The surface that this nanobody covered on its target, a nucleotidyltransferase from Pontibacter, was made of several strands and their adjoining loops, with aromatic and aliphatic side chains set among charged ones. All structures and outcomes here were computed, so experiments might show different effects on binding.

Target sequence, possibly a single domain of the enzyme: MKAIFNDIVIAESERTVKVGGNHYFPSNEVNHQYLEESRTHTTQEGMGEASFYHVKVNGEVKLDAAWTYPNPEKKAEEVRSYIAFTDAVELKD

Starting nanobody sequence: QVQLQESGGGLVQPGGSLRLSCAASGSFKSIHIMGWYRQDPGKGRELVALILSDGRTDYAGSVKGRFTISRDNAKNTVYLEMSSLKPEDTAVYYCNALALTRDGYFENFWGQGTQVTVSS

The two are predicted to dock like this:
Amino acid sequence: MKAIFNDIVIAESERTVKVGGNHYFPSNEVNHQYLEESRTHTTQEGMGEASFYHVKVNGEVKLDAAWTYPNPEKKAEEVRSYIAFTDAVELKD
Amino acid sequence: QVQLQESGGGLVQPGGSLRLSCAASGSFKSIHIMGWYRQDPGKGRELVALILSDGRTDYAGSVKGRFTISRDNAKNTVYLEMSSLKPEDTAVYYCNALALTRDGYFENFWGQGTQVTVSS
Repeated sequence: MKAIFNDIVIAESERTVKVGGNHYFPSNEVNHQYLEESRTHTTQEGMGEASFYHVKVNGEVKLDAAWTYPNPEKKAEEVRSYIAFTDAVELKD
Repeated sequence: QVQLQESGGGLVQPGGSLRLSCAASGSFKSIHIMGWYRQDPGKGRELVALILSDGRTDYAGSVKGRFTISRDNAKNTVYLEMSSLKPEDTAVYYCNALALTRDGYFENFWGQGTQVTVSS
């Protein structure tokens, strides 16, 4: 599966995990040069605290277009530190 | 389950204005991101504008200075005020929302689209 933004593949993995309708990429299969830390954090019962990233490619920025659970609760344990994307980022098999 | 209902599309002359609205209803805990995408037939959807729950915004470069996104968090409604419309703004406009569902997951939801046509 590929994650594509502004015509650039920002993540590519055959080991994505689907949780709650979202595909989570292993962190080491995401190109972190395209992720900027956001101040946005949300707490979700059963999942833990989500930390957001802005996605930035070639001067195009999408605010809060990715998230991760660095310290997950039970429902998100299998995707600890994995990266999921909003629909601002295209997913292709 | 979240439903998004767009309104405000139509036919307008170049240089004209339109205001799009999209109301979210159904079962959700909160909506973090609301926004507008547009699409020509046979092409991918292009982001037009996004607005976060705290009011921060993103715009496509092609619409900066002409379009204004806003939201009313109490009504779970997003607005797109479009001015100085050009023929290239002609597209189907889709509402999108990233919502936290009652099951505790983030999910993206789409509206059905509303046609905007800019023609003399």

Residues are numbered sequentially along each chain, without an antibody scheme. At the outset, the binder's CDR1 and CDR2 lay mainly against target K62, L63 and D64, its CDR3 stretched from target V19 to F52 and W67, and its framework met target D87 and A88. Each design was made from, and compared with, the best one so far, called the parent sequence. Mutations always refer to the binder.

The first design, Y105S+N108G, altered CDR3, where Y105 had packed against target V19, G20 and M47, and N108 had hydrogen-bonded to the backbone of target D87. It ranked far worse than the parent sequence. No reliable pose emerged. Removing an aromatic ring from a nonpolar patch was a plausible cause, although this design could not separate the two mutations.

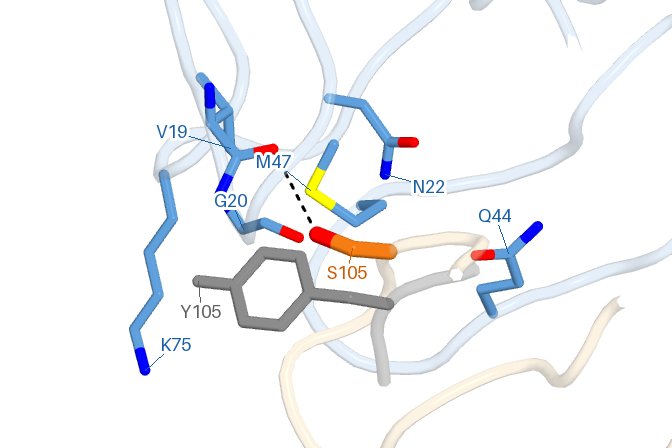
Y105S near target V19, G20 and M47, with the old side chain in gray, the new one in orange and target residues in blue. Each close-up shows one of several predicted models, with close polar atoms joined by dashes; the text goes by what most predictions agree on, which may be fewer bonds.

L52Y+T57L changed CDR2. L52 had rested on target L63 and D64, while T57 only grazed L63. This design was inferior by the score. Y52 kept the packing and hydrogen-bonded to the backbone of target L63, and L57 made no lasting contact. Binder R56 gained a salt bridge to target D64, but binder I33 lost its contact with D64 and binder D58 its contacts with L63. The larger side chains may have displaced their neighbors.

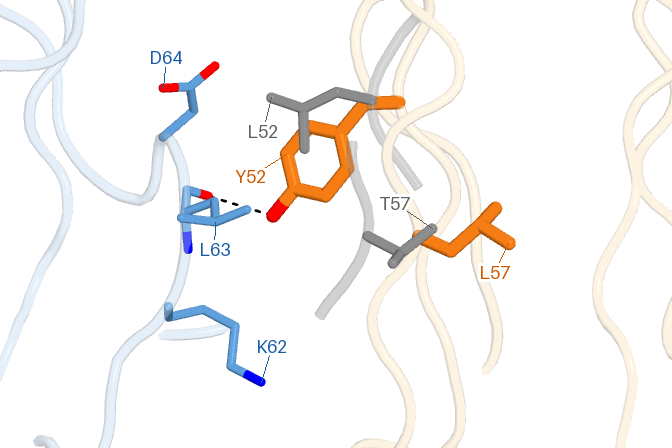
L52Y+T57L beside target K62, L63 and D64.

K29R+N108K paired a CDR1 position that had no steady target contact with the CDR3 asparagine that touched target D87. The design ranked better and became the parent sequence. R29 still made no steady contact, whereas K108 formed a salt bridge with target D87, packed against T86 and hydrogen-bonded to the backbone of F85. Binder Y37 also gained a hydrogen bond to the D87 backbone. Lysine suited the acidic site chemically, but the gain could not be assigned to either mutation.

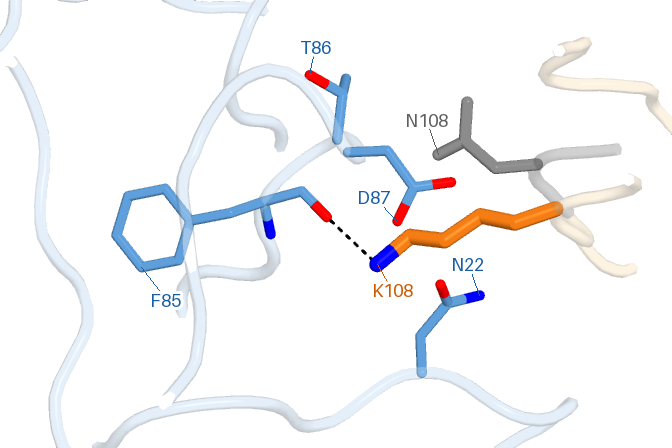
N108K with target N22, F85, T86 and D87.

D58Y replaced a CDR2 aspartate that had lain against target K62 and L63 and hydrogen-bonded to the L63 backbone. By the score, the result was far inferior. The tyrosine reached toward target E60, V61 and K62, making new hydrogen bonds but leaving L63. These apparently did not make up for a short, acidic side chain anchored to the backbone beside a lysine.

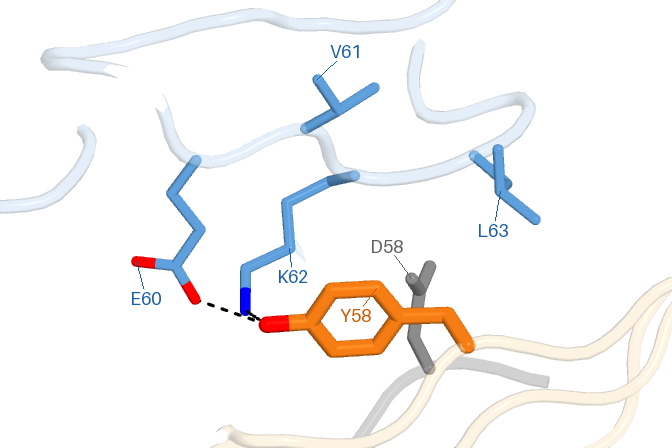
D58Y among target E60, V61, K62 and L63.

Elsewhere in CDR2, D54 formed a salt bridge with target R39, and the next design carried D54L. It ranked far below the parent sequence. The leucine found no stable partner on the target. Because this mutation stood alone, the loss of the charge pair was the likeliest explanation.

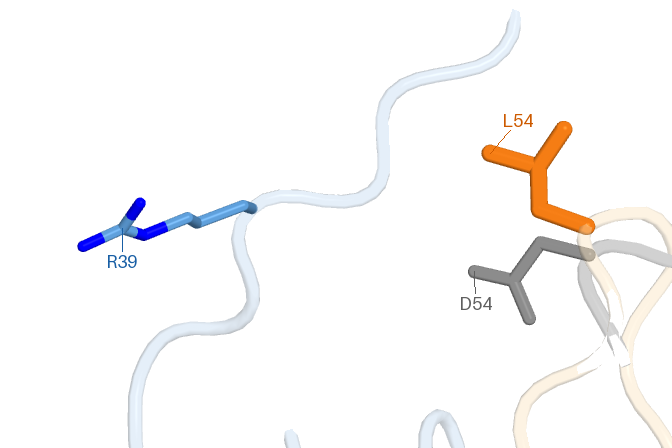
D54L opposite target R39.

N96T+G104L returned to CDR3, where N96 had hydrogen-bonded to target D87 and G104 had only brushed target Q44, E45 and M47. The ranking was much worse. The complex could not be modelled with confidence. Threonine may have been too short to reach D87, or leucine poorly suited to the polar Q44 and E45, and either could have been responsible.

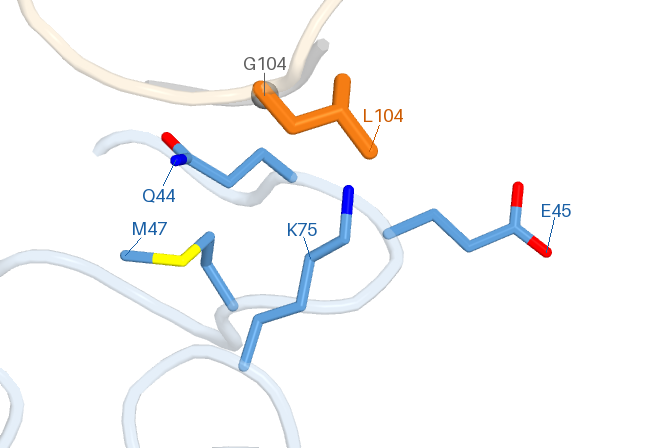
G104L near target Q44, E45, M47 and K75.

In D54Y+L100F, aromatic rings replaced the CDR2 partner of target R39 and a CDR3 leucine that packed against target Q44. This design proved far inferior by the score. Y54 hydrogen-bonded to target T40 and D64, and F100 stayed on Q44, while binder F106 lost contact with target T42. As with D54L, the salt bridge was gone, which could account for the result, though the phenylalanine may have contributed.

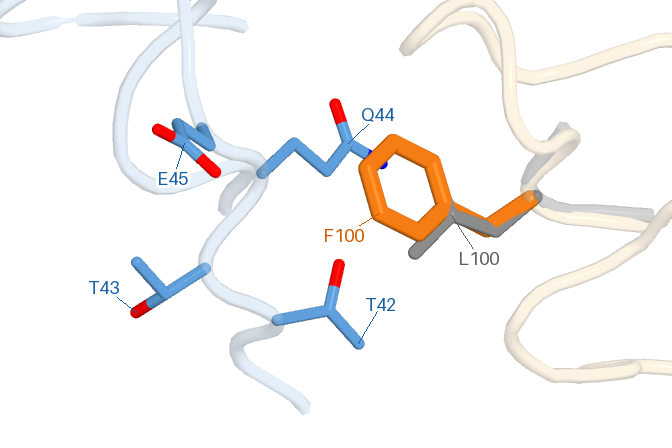
L100F beside target T42, T43, Q44 and E45.

L52K put a positive charge in place of the CDR2 leucine that rested on target L63 and D64. The design ranked far worse. K52 did form a salt bridge with D64, but it no longer packed against L63, and binder H32 lost its hydrogen bond to D64. The new charge pair thus seemed to come at the expense of more useful contacts.

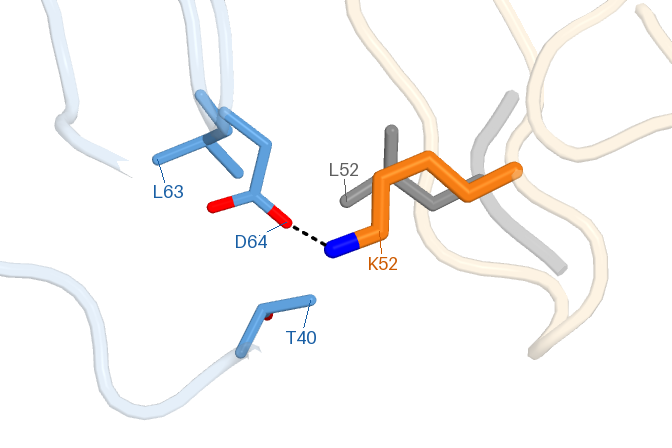
L52K with target T40, L63 and D64.

D58L exchanged the aspartate beside target K62 and L63 for a nonpolar residue of similar size. Against the parent sequence it was greatly inferior by the score. No dependable pose was obtained. Taken with D58Y, this suggested that the position needed the carboxylate, for its bond to the target backbone and perhaps for its charge.

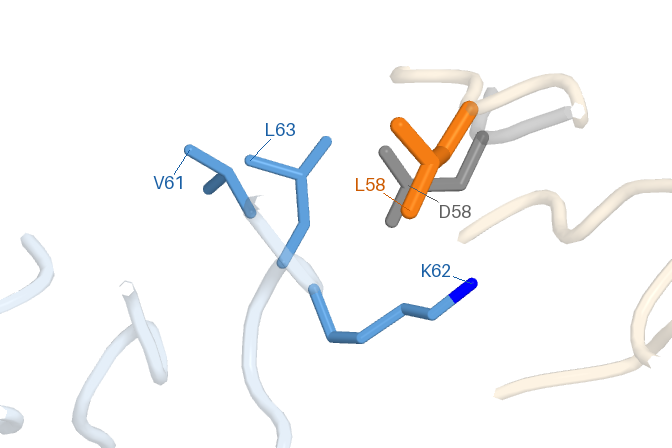
D58L near target V61, K62 and L63.

G104N added a side chain to the CDR3 glycine that lightly touched target Q44, E45 and M47. This design was superior by the score and was carried forward. N104 packed against Q44 and E45 and hydrogen-bonded to the E45 backbone, while its own backbone bonded to Q44. A small amide probably suited this polar loop because it could both fill space and make hydrogen bonds, whereas the leucine tried earlier could only fill space.

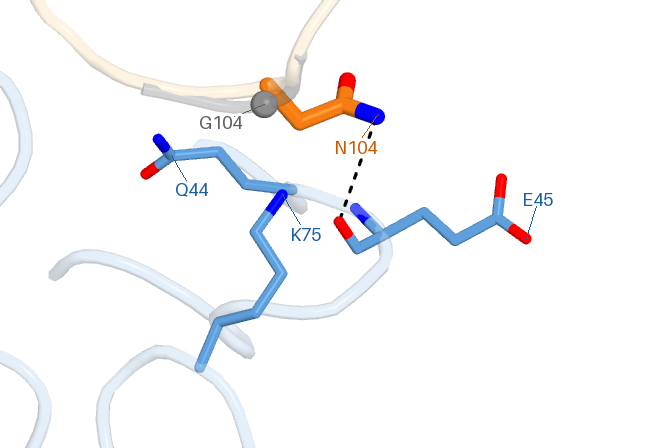
G104N alongside target Q44, E45 and K75.

N96W placed the largest side chain at the base of CDR3, where asparagine had hydrogen-bonded to target D87. It ranked much worse than the parent sequence. W96 also bonded to D87 and packed against it and T86, and binder R56 and K108 made salt bridges to target D64 and D87, respectively. However, binder L98 came away from target F52. The bulky ring may have pushed CDR3 off that aromatic surface, at a cost that the added contacts did not repay.

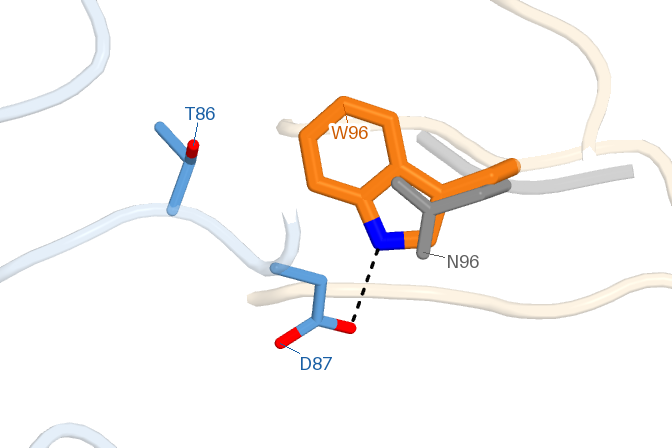
N96W next to target T86 and D87.

K108S shortened the lysine that, in the parent sequence, packed against target T86 and D87 and hydrogen-bonded to the F85 backbone. The ranking was essentially unchanged, and lysine was retained. S108 made a hydrogen bond to D87, and binder L98 again lost contact with target F52. The lysine's reach therefore appeared dispensable, and the loss of the L98 contact was unlikely to be the whole explanation for N96W.

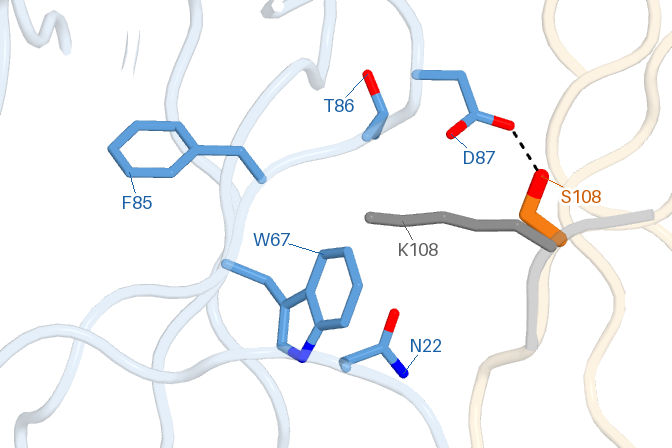
K108S with target N22, F85, T86 and D87.

L52G removed the CDR2 side chain that lay on target L63 and D64. The design was far inferior by the score. Glycine made no persistent contact, and hydrogen bonds were lost from binder H32 to target D64 and from binder N104 to the target E45 backbone. With the tyrosine and lysine variants, this suggested that a medium-sized nonpolar residue both covered L63 and kept neighboring contacts in place.

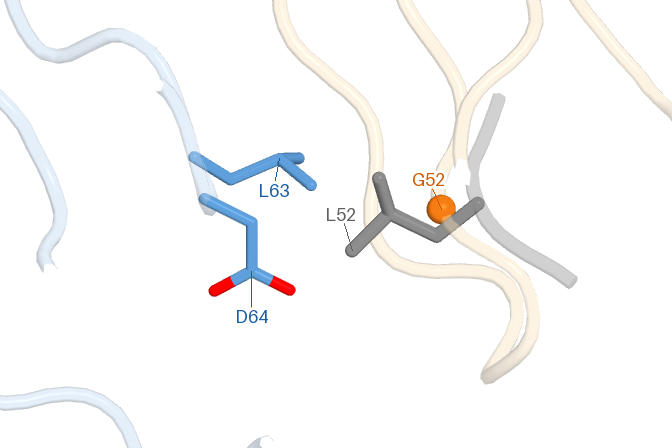
L52G facing target L63 and D64.

F106Y added a hydroxyl to a CDR3 ring that packed against target T42, Q44, F52 and W67, at a residue whose backbone hydrogen-bonded to target N22. The design ranked about level with the parent sequence, which was kept. Y106 preserved the contacts with N22, F52 and W67 and hydrogen-bonded to T42, while the backbone bond from binder N104 to target Q44 disappeared. The site seemed to accept either ring, with gains and losses roughly in balance.

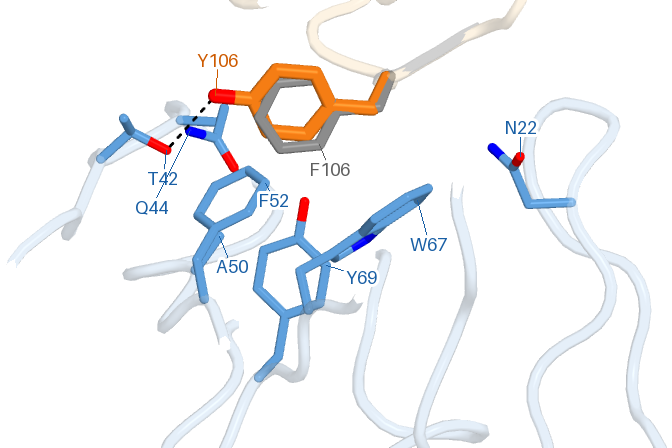
F106Y among target N22, T42, Q44, F52 and W67.

Y105W enlarged the adjacent CDR3 ring, which touched target V19, G20, M47 and K75. It ranked better, giving a new parent sequence. W105 kept V19, M47 and K75 and extended to target Y24, A76 and V79. Nearby contacts shifted, with binder N104 gaining target M47 but losing its backbone bond to Q44, and binder F106 leaving Q44. The indole probably filled this largely hydrophobic pocket more completely than tyrosine had.

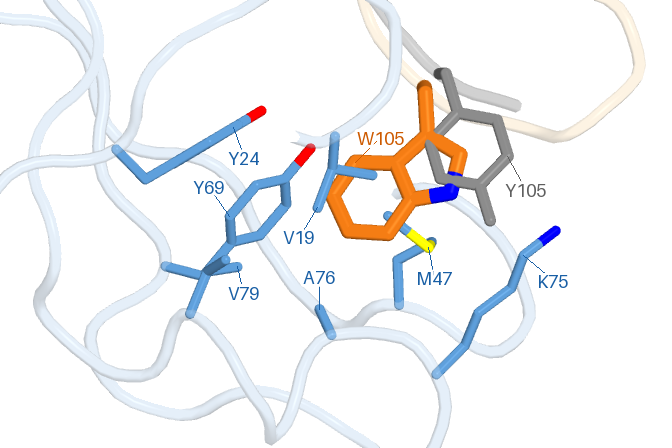
Y105W with target V19, Y24, M47, K75, A76 and V79.

W105P then substituted proline for the tryptophan that spanned target V19, Y24, M47, K75, A76 and V79. This design ranked far worse. P105 touched only target V19, M47 and Y69, and the surrounding loop rearranged, breaking the backbone hydrogen bond from binder D103 to target K75. Proline likely left much of the pocket empty while also constraining the CDR3 backbone.

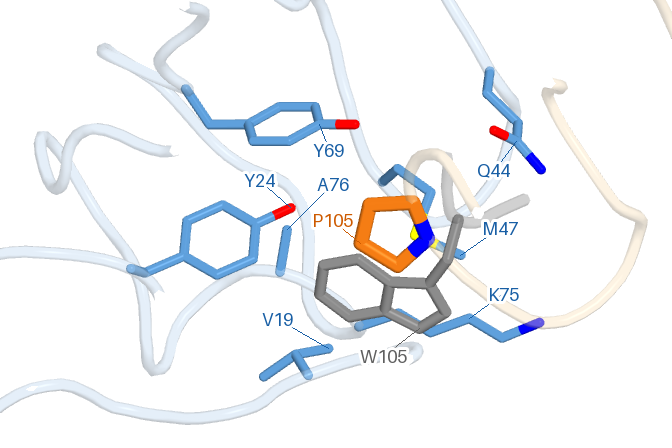
W105P near target V19, Y24, M47, Y69 and K75.

K108G deleted a side chain that now hydrogen-bonded to target N22 and the F85 backbone, packed against T86 and formed a salt bridge with D87. By the score it was neither superior nor inferior, so the lysine stayed. G108 made only glancing contact with D87. Since serine and glycine both matched lysine, its many contacts seemed to add little to predicted binding, and they did not explain the earlier gain from K29R+N108K. The result also pointed to Y105S as the more probable culprit in the first design, although the background differed.

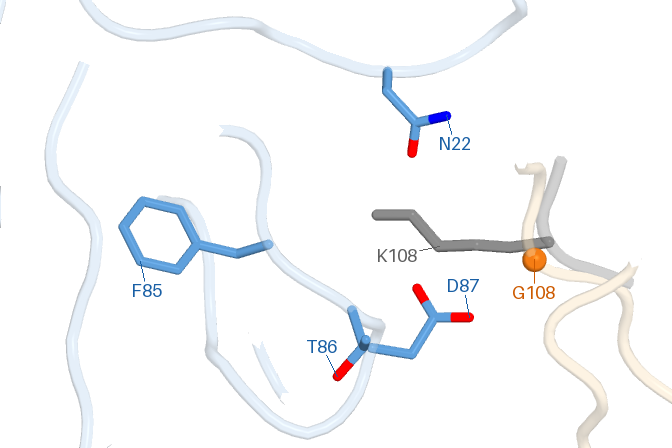
K108G beside target N22, F85, T86 and D87.

F106M put a flexible chain in place of the ring that packed against target T42, F52 and W67. The design fell far below the parent sequence in rank. M106 kept the backbone bond to target N22 and still touched F52 and W67, but it lost T42, and binder R56 stopped packing against target R39. Given that tyrosine had been tolerated, the site probably required a flat, rigid ring against its own aromatic residues.

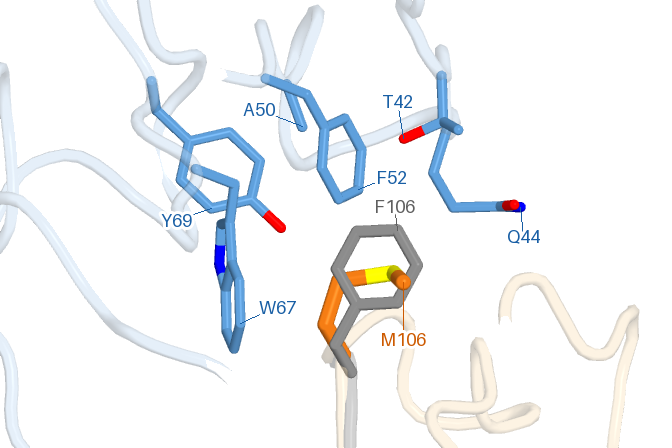
F106M with target T42, F52, W67 and Y69.

The best design overall carried K29R+G104N+Y105W+N108K. It ranked far better than the starting nanobody, and its interface was predicted with confidence.

Final nanobody sequence: QVQLQESGGGLVQPGGSLRLSCAASGSFRSIHIMGWYRQDPGKGRELVALILSDGRTDYAGSVKGRFTISRDNAKNTVYLEMSSLKPEDTAVYYCNALALTRDNWFEKFWGQGTQVTVSS

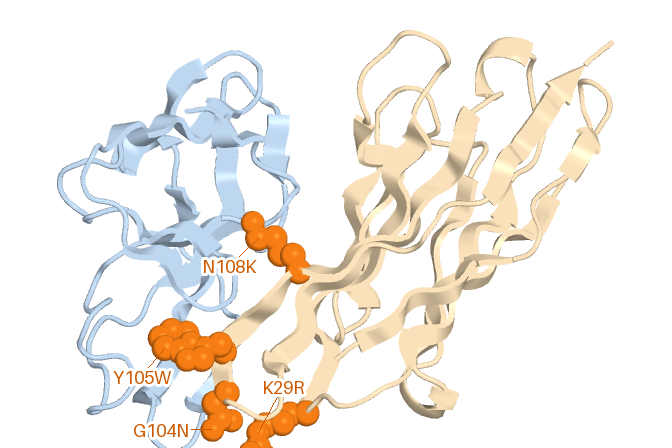
The final complex, with the target in pale blue, the binder in pale orange and side chains that differ from the start as orange spheres.

For this target, the predictions favored two adjacent aromatic residues in CDR3: tryptophan at binder position 105, filling the pocket lined by target V19, Y24, M47, A76 and V79, and phenylalanine or tyrosine at 106, against target F52 and W67. They also favored asparagine at binder position 104 beside target Q44 and E45, and at 96 facing target D87. In CDR2, they favored leucine at 52 on target L63, aspartate at 54 opposite target R39, and aspartate at 58 beside target K62 and the L63 backbone. Binder position 108 accepted lysine, serine or glycine alike. The changes to avoid, according to the predictions, were replacing either aspartate with a nonpolar or aromatic residue, removing the ring at 105 or 106, crowding position 96, and shrinking or charging position 52. A new hydrogen bond or salt bridge often failed to improve the ranking when it displaced contacts that were already there.